The starting design is a 66-residue minibinder that lays two helices against its target, ATP phosphoribosyltransferase from Bacillota.

Target sequence: MQPVTIALAKGRPAKQTIKLLQAAGLTFEELDATSRKLVFYNEDRTARVIFLKGMDVPIYVEKGAADIGIVGKDNIIESQAEVYELLDLGIGKCKFSIAAKQGVTLSSDNEITIATKYPIVAKRYFSKRNQSIDVVKLNGSVELAPLIGLADYIVDIVETGNTLRENGLEILEDIETISTKAIVNKASFATRSAEIQSIINRLSTVVG

Starting binder sequence: MTENEKKFRGALFMRDFLENFIAFAKKYGKGDAAKDLLKAAESELKQAKKDVKKYEKLVAKERAAQ

This is the structural model for those sequences.
């Protein structure tokens, strides 16, 4: 029987995720957040972990390179991947917010310009409001866009808002809270239900 | 299962997974991050292929001696 493949997002969230796996009795040989290795097996080889960038986890789960993924909701939304979300791990909490220069109000006009790393998140939110937007996709330094006149508004992930305020911006509106989720490949959920539910149930007992 | 049979099975799992994973990463991967991922996976696949050959021979020797 093939090992269940669990994709973990590499980076800062990995330490806390590995601790949750260990607490759930899911221990993988040599698995450490700083390791350069790609693939890690548990002792009886019933499961393996692979490290991916967070942006890659949803597509690898959707297309079947992994059965289970542990990834931030921001990446799940932005990827548009067709997966099942089975568990909220309650870690890595943050939120998507709309921000602008201090004193600016959020316009209800169509065709406002939003700079963001997350065009799908932005379009999804404004579509629910029946408001059309123009998106300027940026890979970084999103907070500069209002300062240089590239866009009047940004959509970004915010924890405290301190970085926004230091750049002369303020939060106008919160869009959605984000945490780390366990996601599952749809075909694997149908054909490997017992193995996947065992892992998800064990994780659910240690999240809190 | 003997020790060598366990190692042979483990090497087969690693090889088969990495071959599929590399094909997947080539199809869906983008940019420098995908390049680094492929380098790591190809290095681990090379080692897994060596291990398959090694333990296949050791298992065959064990079976011939029984």
């Amino acid at each position: 029987m093939q090992p269940v493949t669990i994709a973990l997002a590499k980076g800062r969230p990995a330490k806390q995720t590995i601790k949750l796996l260990q607490a759930a009795g899911l221990t993988f040989e040599e698995l450490d957040a700083t390791s350069r290795k790609l693939v890690f097996y548990n002792e009886d080889r019933t499961a393996r972990v692979i490290f991916l960038k967070g942006m890659d986890v949803p597509i690898y789960v959707e297309k079947g390179a992994a059965d289970i993924g542990i990834v931030g909701k921001d990446n799940i939304i932005e990827s548009q991947a067709e997966v099942y979300e089975l568990l909220d791990l309650g870690i890595g909490k943050c939120k998507f917010s709309i921000a602008a220069k201090q004193g600016v109000t959020l316009s209800s006009d169509n065709e406002i310009t939003i700079a963001t790393k997350y065009p799908i998140v932005a379009k999804r939110y404004f579509s629910k409001r029946n408001q059309s937007i123009d998106v300027v996709k940026l890979n970084g330094s999103v907070e500069l866009a209002p300062l240089i006149g590239l866009a009047d508004y940004i959509v970004d992930i915010v924890e405290t808002g301190n970085t926004l305020r230091e750049n002369g911006l303020e939060i106008l509106e919160d869009i959605e809270t984000i945490s780390t989720k366990a996601i599952v490949n749809k075909a694997s959920f149908a054909t490997r239900s017992a193995e996947i539910q065992s892992i998800i149930n064990r994780l659910s007992t240690v999240v809190g | 299962m003997t020790e060598n049979e366990k190692k042979f099975r483990g090497a087969l799992f690693m090889r088969d997974f990495l071959e599929n994973f590399i094909a997947f990463a080539k199809k869906y991967g983008k940019g420098d991050a995908a390049k680094d991922l492929l380098k790591a996976a190809e290095s681990e696949l090379k080692q897994a292929k060596k291990d398959v050959k090694k333990y296949e021979k050791l298992v065959a020797k064990e079976r011939a001696a029984q």

The binder's first helix runs across target strand residues, including Val39 and Ile50, and reaches the helix bearing Tyr60 and Lys63. Its second helix meets target Leu38, Leu52 and Lys53. All structures and binding outcomes here are computed rather than measured. Each mutant is made from, and compared with, the best design so far, called the incumbent.

Problem: Leu37, in the binder's second helix, rests against target Leu38 and Leu52. Does the Leu37 to Gln mutant outperform the incumbent at binding?

Solution: No, it is predicted to underperform. The mutant cannot be placed reliably on the target, so its contacts are unknown. A polar amide is probably a poor partner for two leucines.

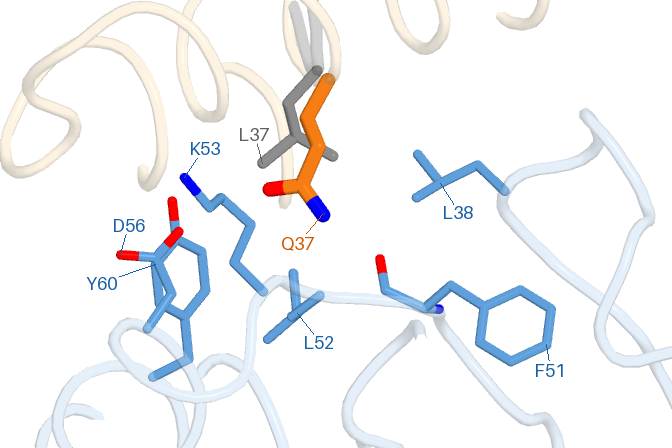
Leu37 to Gln, overlaid on the earlier pose near target Leu38 and Leu52, with the old side chain gray, the new one orange and target residues blue. Each close-up shows one of several predicted models, with close polar atoms joined by dashes; the description keeps to bonds found in a majority of the models.

Problem: Tyr28, in the binder's first helix, lies against target Lys63. In your opinion, does Tyr28 to Gln push affinity up or down?

Solution: Down, by prediction, and the binder's placement becomes uncertain. The aromatic ring may offer the lysine's hydrocarbon stem a broad surface that glutamine lacks.

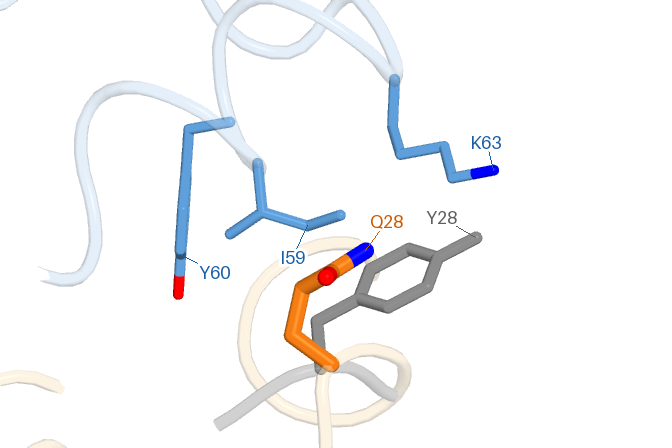
Tyr28 to Gln, overlaid on the earlier pose beside target Ile59, Tyr60 and Lys63.

Problem: Phe24, also in the first helix, contacts target Tyr60, Lys63 and Ala65. Judge the Phe24 to Asn mutant: does binding drop?

Solution: Yes, predicted binding drops, again with no dependable bound arrangement. Small, polar asparagine likely covers the nonpolar parts of this patch poorly.

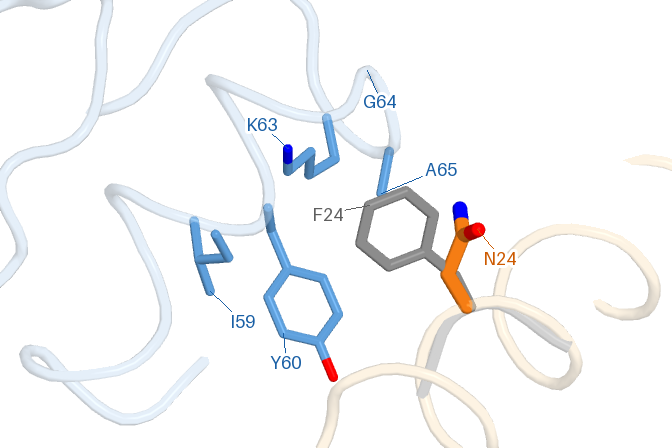
Phe24 to Asn, superimposed on the earlier pose near target Tyr60, Lys63 and Ala65.

Problem: Ala33, in the binder's second helix, touches target Lys53. Would the binder bind better or worse after Ala33 to Ser?

Solution: Far better, the prediction says, and this mutant becomes the incumbent. Ser33 forms a hydrogen bond to target Asp56. The gain plausibly comes from giving that carboxylate a hydroxyl partner while adding very little bulk.

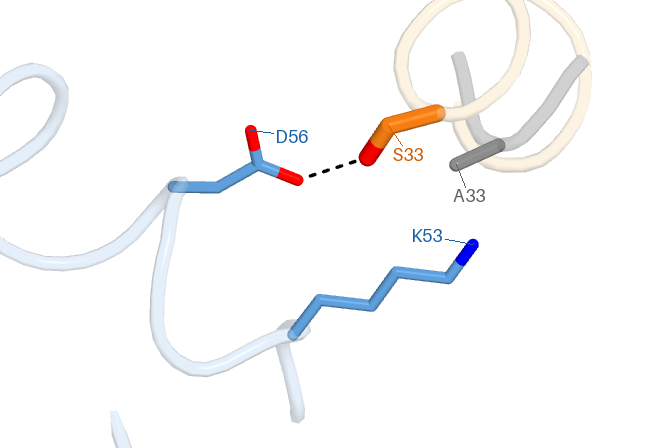
Ala33 to Ser, with target Lys53 and Asp56.

Problem: Asp36, in the incumbent's second helix, forms a salt bridge with target Lys53. State whether Asp36 to Val is favourable or unfavourable for binding.

Solution: Unfavourable, as modelled. Val36 finds no lasting contact with the target, and losing the charge pair is the likely cost.

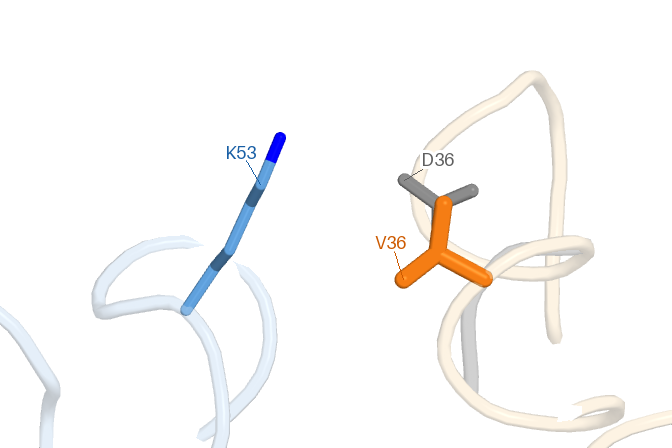
Asp36 to Val, beside target Lys53.

Problem: Binder Ser33 hydrogen-bonds to target Asp56. Does the Ser33 to Glu mutant outperform the incumbent?

Solution: No, it is predicted to underperform by a wide margin. Glu33 only grazes target Lys53 and Met55. The hydrogen bond is gone, and a longer, negatively charged side chain may be repelled by Asp56.

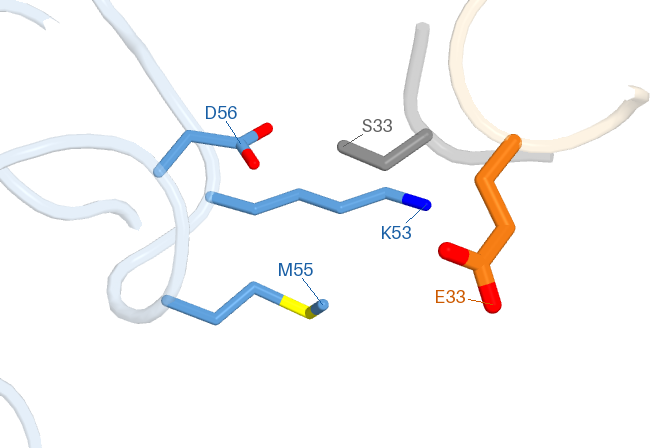
Ser33 to Glu, with target Lys53, Met55 and Asp56.

Problem: Glu44, in the binder's second helix, leans on target Leu38 and hydrogen-bonds to the backbone of Leu38 and Val39. Would you say Glu44 to Leu pushes affinity up or down?

Solution: Sharply down in the prediction, which leaves the binding geometry unresolved. A leucine side chain cannot accept hydrogen bonds, so the mutation probably removes an anchor to the target's backbone.

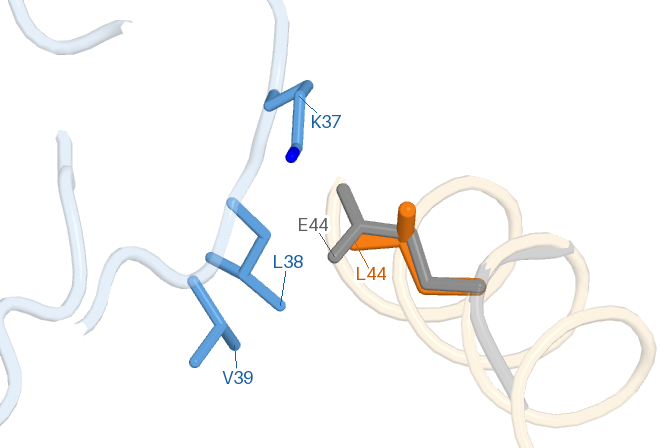
Glu44 to Leu, overlaid on the earlier pose near target Lys37, Leu38 and Val39.

Problem: Binder Phe24 now sits against target Lys63, Gly64 and Ala65. Judge the Phe24 to Leu mutant: does binding drop?

Solution: Yes, it is expected to drop. Leu24 keeps Lys63 and Ala65 but loses Gly64. Elsewhere, binder Phe13 gains contact with target Met1 and a backbone hydrogen bond to Gln2, while binder Glu44 loses its bond to target Val39. Leucine's shape may suit the patch less well, though the contacts do not settle the cause.

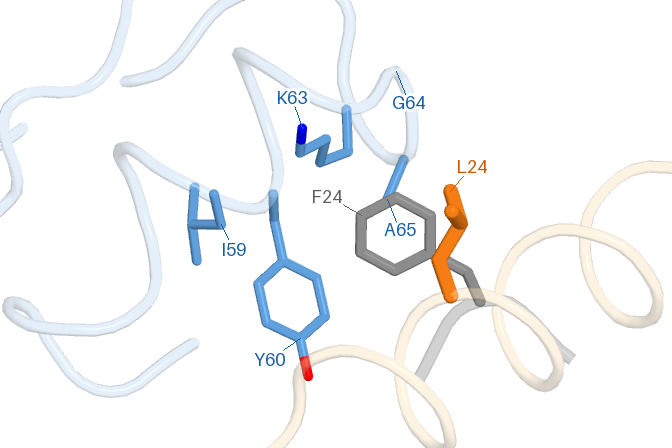
Phe24 to Leu, with target Lys63, Gly64 and Ala65.

Problem: Met14, in the binder's first helix, touches target Val39 and Tyr41, while Ala40, in the second, has no consistent target partner. Would the binder bind better or worse after Met14 to Asp together with Ala40 to Leu?

Solution: Better, by prediction, and both mutations join Ser33 in the incumbent. Asp14 touches and hydrogen-bonds to target Tyr41 and forms a salt bridge with Arg45. Leu40 settles against the target loop of Arg36, Lys37 and Leu38. The polar pairing, the added nonpolar cover or both could be responsible, since the mutations arrive together.

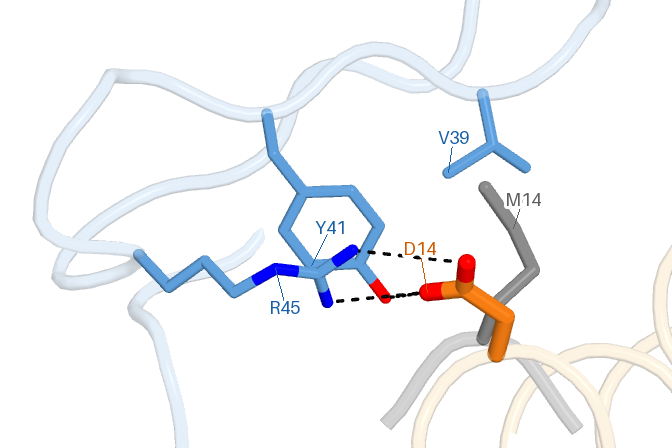
Met14 to Asp, with target Val39, Tyr41 and Arg45.

Problem: Binder Asp14 pairs with target Tyr41 and Arg45. State whether Asp14 to Pro is favourable or unfavourable for binding.

Solution: Neither; it looks neutral in the prediction, and Asp14 stays. Pro14 still touches Tyr41 but makes neither polar bond. Binder Phe13 gains contacts with target Tyr41 and Arg45, including a backbone hydrogen bond to Tyr41, while binder Leu40 loses target Lys37. The gains may compensate, or the aspartate's bonds may simply contribute little.

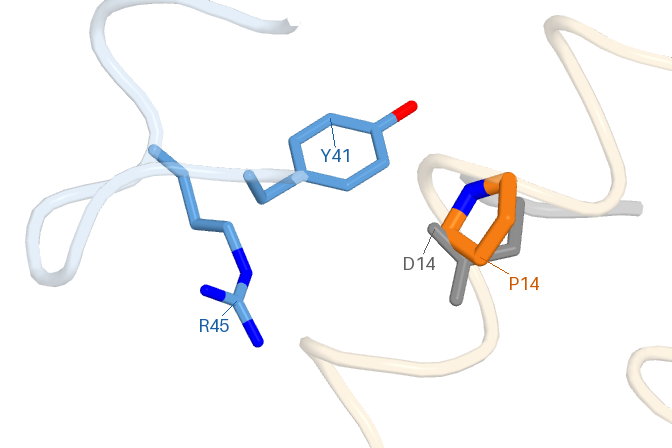
Asp14 to Pro, beside target Tyr41 and Arg45.

Problem: Binder Leu37 now contacts target Leu52 and Tyr60. Does the Leu37 to Phe mutant outperform the incumbent?

Solution: No, its predicted binding is far worse. Phe37 reaches target Lys10, Leu38, Phe51, Leu52 and Lys53 but leaves Tyr60. Binder Phe21 and Ser33 pick up target Leu52 and Lys53 respectively, and binder Leu40 loses target Lys37. Touching more residues need not mean fitting better: the ring may be too bulky for the helix to seat well.

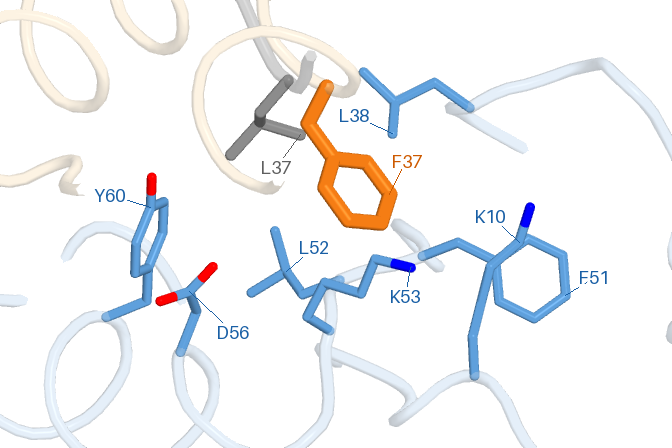
Leu37 to Phe, among target Lys10, Leu38, Phe51, Leu52, Lys53 and Tyr60.

Problem: Gly29, in the loop between the binder's helices, just brushes target Tyr60. In your view, does Gly29 to Leu push affinity up or down?

Solution: Steeply down, as computed. Leu29 contacts target Asp56 and Tyr60, and binder Phe21 and Tyr28 gain target Leu52 and Ile59 respectively, but binder Leu37 loses Tyr60. The new side chain may crowd that tyrosine, or the turn may need backbone angles that glycine adopts more easily.

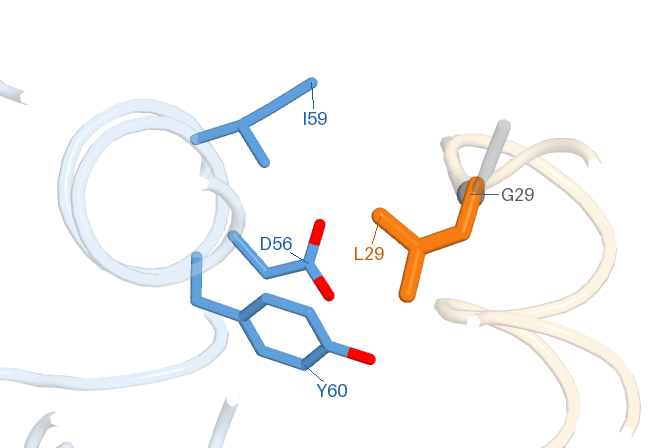
Gly29 to Leu, with target Asp56, Ile59 and Tyr60.

Problem: Phe13, in the incumbent's first helix, has no persistent contact with the target. Judge the Phe13 to Ile mutant: does binding drop?

Solution: No, predicted binding climbs, and Ile13 is carried forward in the new incumbent. It nestles against target Pro3 and Tyr41. Binder Leu18 also gains target Val39, although binder Leu40 loses target Lys37. A compact, branched side chain seems to fit here better than the ring.

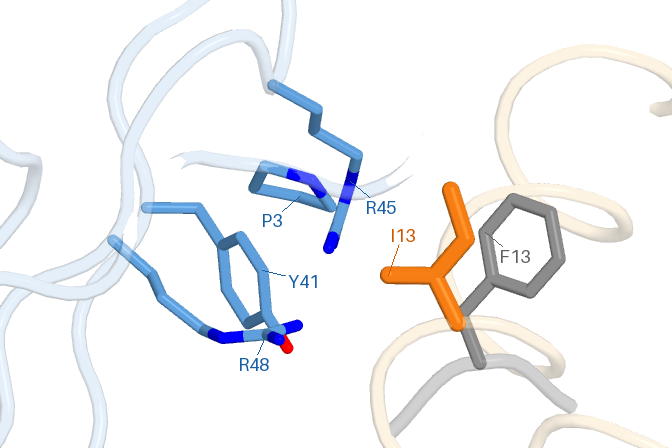
Phe13 to Ile, with target Pro3, Tyr41, Arg45 and Arg48.

Problem: Leu18, in the binder's first helix, touches target Val39. Would the binder bind better or worse after Leu18 to Ala?

Solution: Worse, according to the prediction. Ala18 keeps no hold on the target, and binder Glu44 loses both its contact with target Lys37 and its bond to the Val39 backbone. Leucine's reach may help seat this whole stretch of the interface.

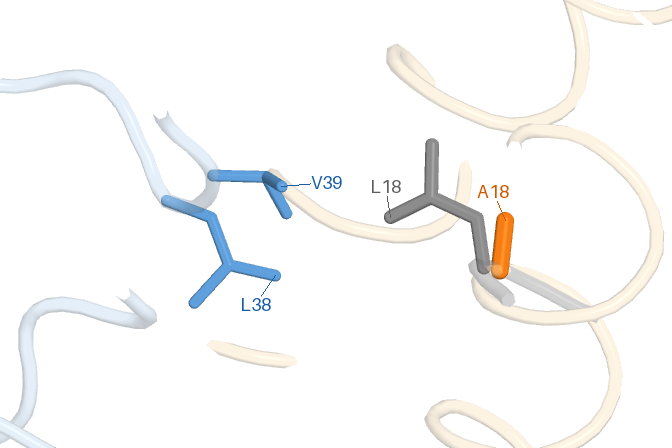
Leu18 to Ala, near target Leu38 and Val39.

Problem: Binder Phe24 still lies against target Lys63, Gly64 and Ala65. State whether Phe24 to Val is favourable or unfavourable for binding.

Solution: Neither; it is modelled as about neutral, and Phe24 stays. Val24 keeps Lys63 and Ala65. New hydrogen bonds link binder Asn20 to the target Gly64 backbone and the binder Ile13 backbone to target Gln2, and binder Phe21 gains target Leu52. Meanwhile Ile13 loses target Tyr41, and binder Leu18 and Glu44 lose target Val39. These shifts may cancel out. Leucine's poorer result comes from an earlier incumbent, so the two mutations are not directly comparable.

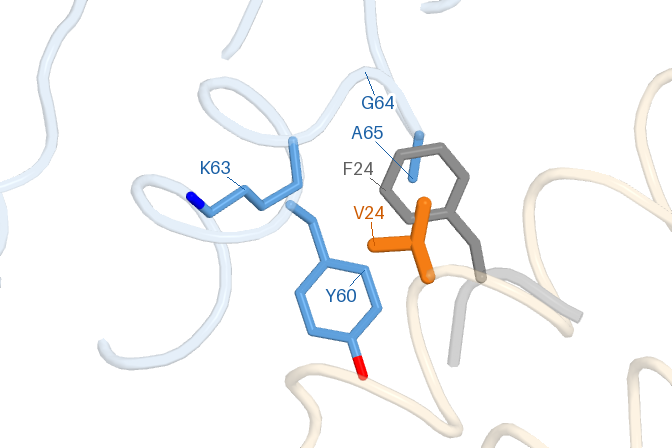
Phe24 to Val, with target Tyr60, Lys63, Gly64 and Ala65.

Problem: Binder Ile13 contacts target Pro3 and Tyr41. Does the Ile13 to Val mutant outperform the incumbent?

Solution: No, they are predicted to perform alike, so Ile13 is retained. Val13 touches the same residues, suggesting that isoleucine's extra carbon adds little.

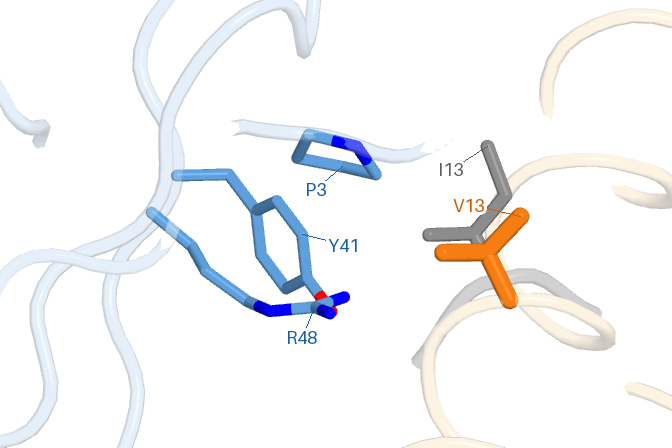
Ile13 to Val, with target Pro3, Tyr41 and Arg48.

Problem: Phe17, in the binder's first helix, covers target strand residues Thr5, Val39, Arg48 and Ile50. Do you think Phe17 to Trp pushes affinity up or down?

Solution: Down, by prediction. Trp17 loses Thr5 while keeping the others. Binder Phe21 gains target Ala65, but binder Leu18 loses target Val39. The larger ring probably disturbs how the helix lies across the strands.

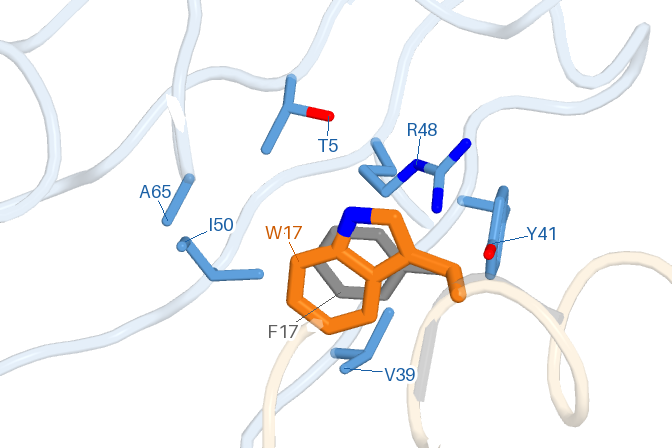
Phe17 to Trp, among target Thr5, Val39, Arg48 and Ile50.

The best design overall carries Phe13 to Ile, Met14 to Asp, Ala33 to Ser and Ala40 to Leu. It is predicted to bind far better than the starting design, and its interface is modelled with confidence.

Final binder sequence: MTENEKKFRGALIDRDFLENFIAFAKKYGKGDSAKDLLKLAESELKQAKKDVKKYEKLVAKERAAQ

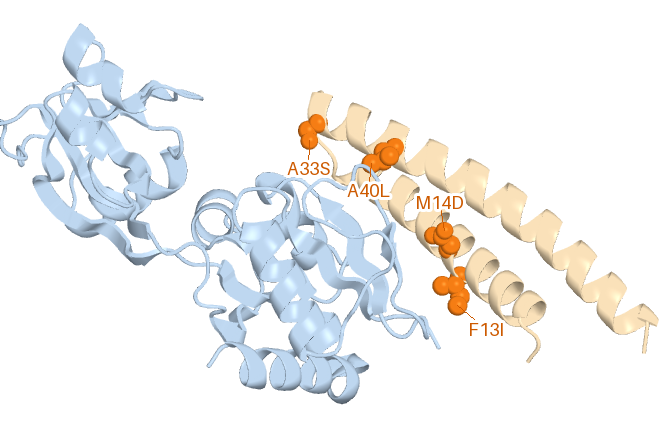
The whole final complex, with the target pale blue, the binder pale orange and the side chains that differ from the start as orange spheres.

Against this target, the predictions favor a closely fitted nonpolar core. On the binder's first helix, that means Phe17 over the target strands, Leu18 against Val39, and a compact isoleucine or valine at position 13 beside target Pro3 and Tyr41. Binder Phe21 covers target Leu38, Ile50 and Tyr60, though no mutant tests it. Near target Lys63, binder position 28 prefers tyrosine to glutamine, and position 24 accepts phenylalanine or valine, while leucine and asparagine fare worse. On the second helix, position 37 is best served by leucine, against target Leu52 and Tyr60.

Around that core, the predictions favor well-matched polar partners: binder Ser33 for target Asp56, binder Glu44 for the target backbone at Leu38 and Val39, and aspartate over valine at binder position 36, near target Lys53. Binder Asp14 and Leu40 help when introduced together, although proline does about as well at 14. The changes to avoid are those that remove the hydrogen bonds at binder positions 33 and 44, put polar amides at 24, 28 or 37, trim Leu18, or add bulk at Phe17, Leu37 or the loop's Gly29.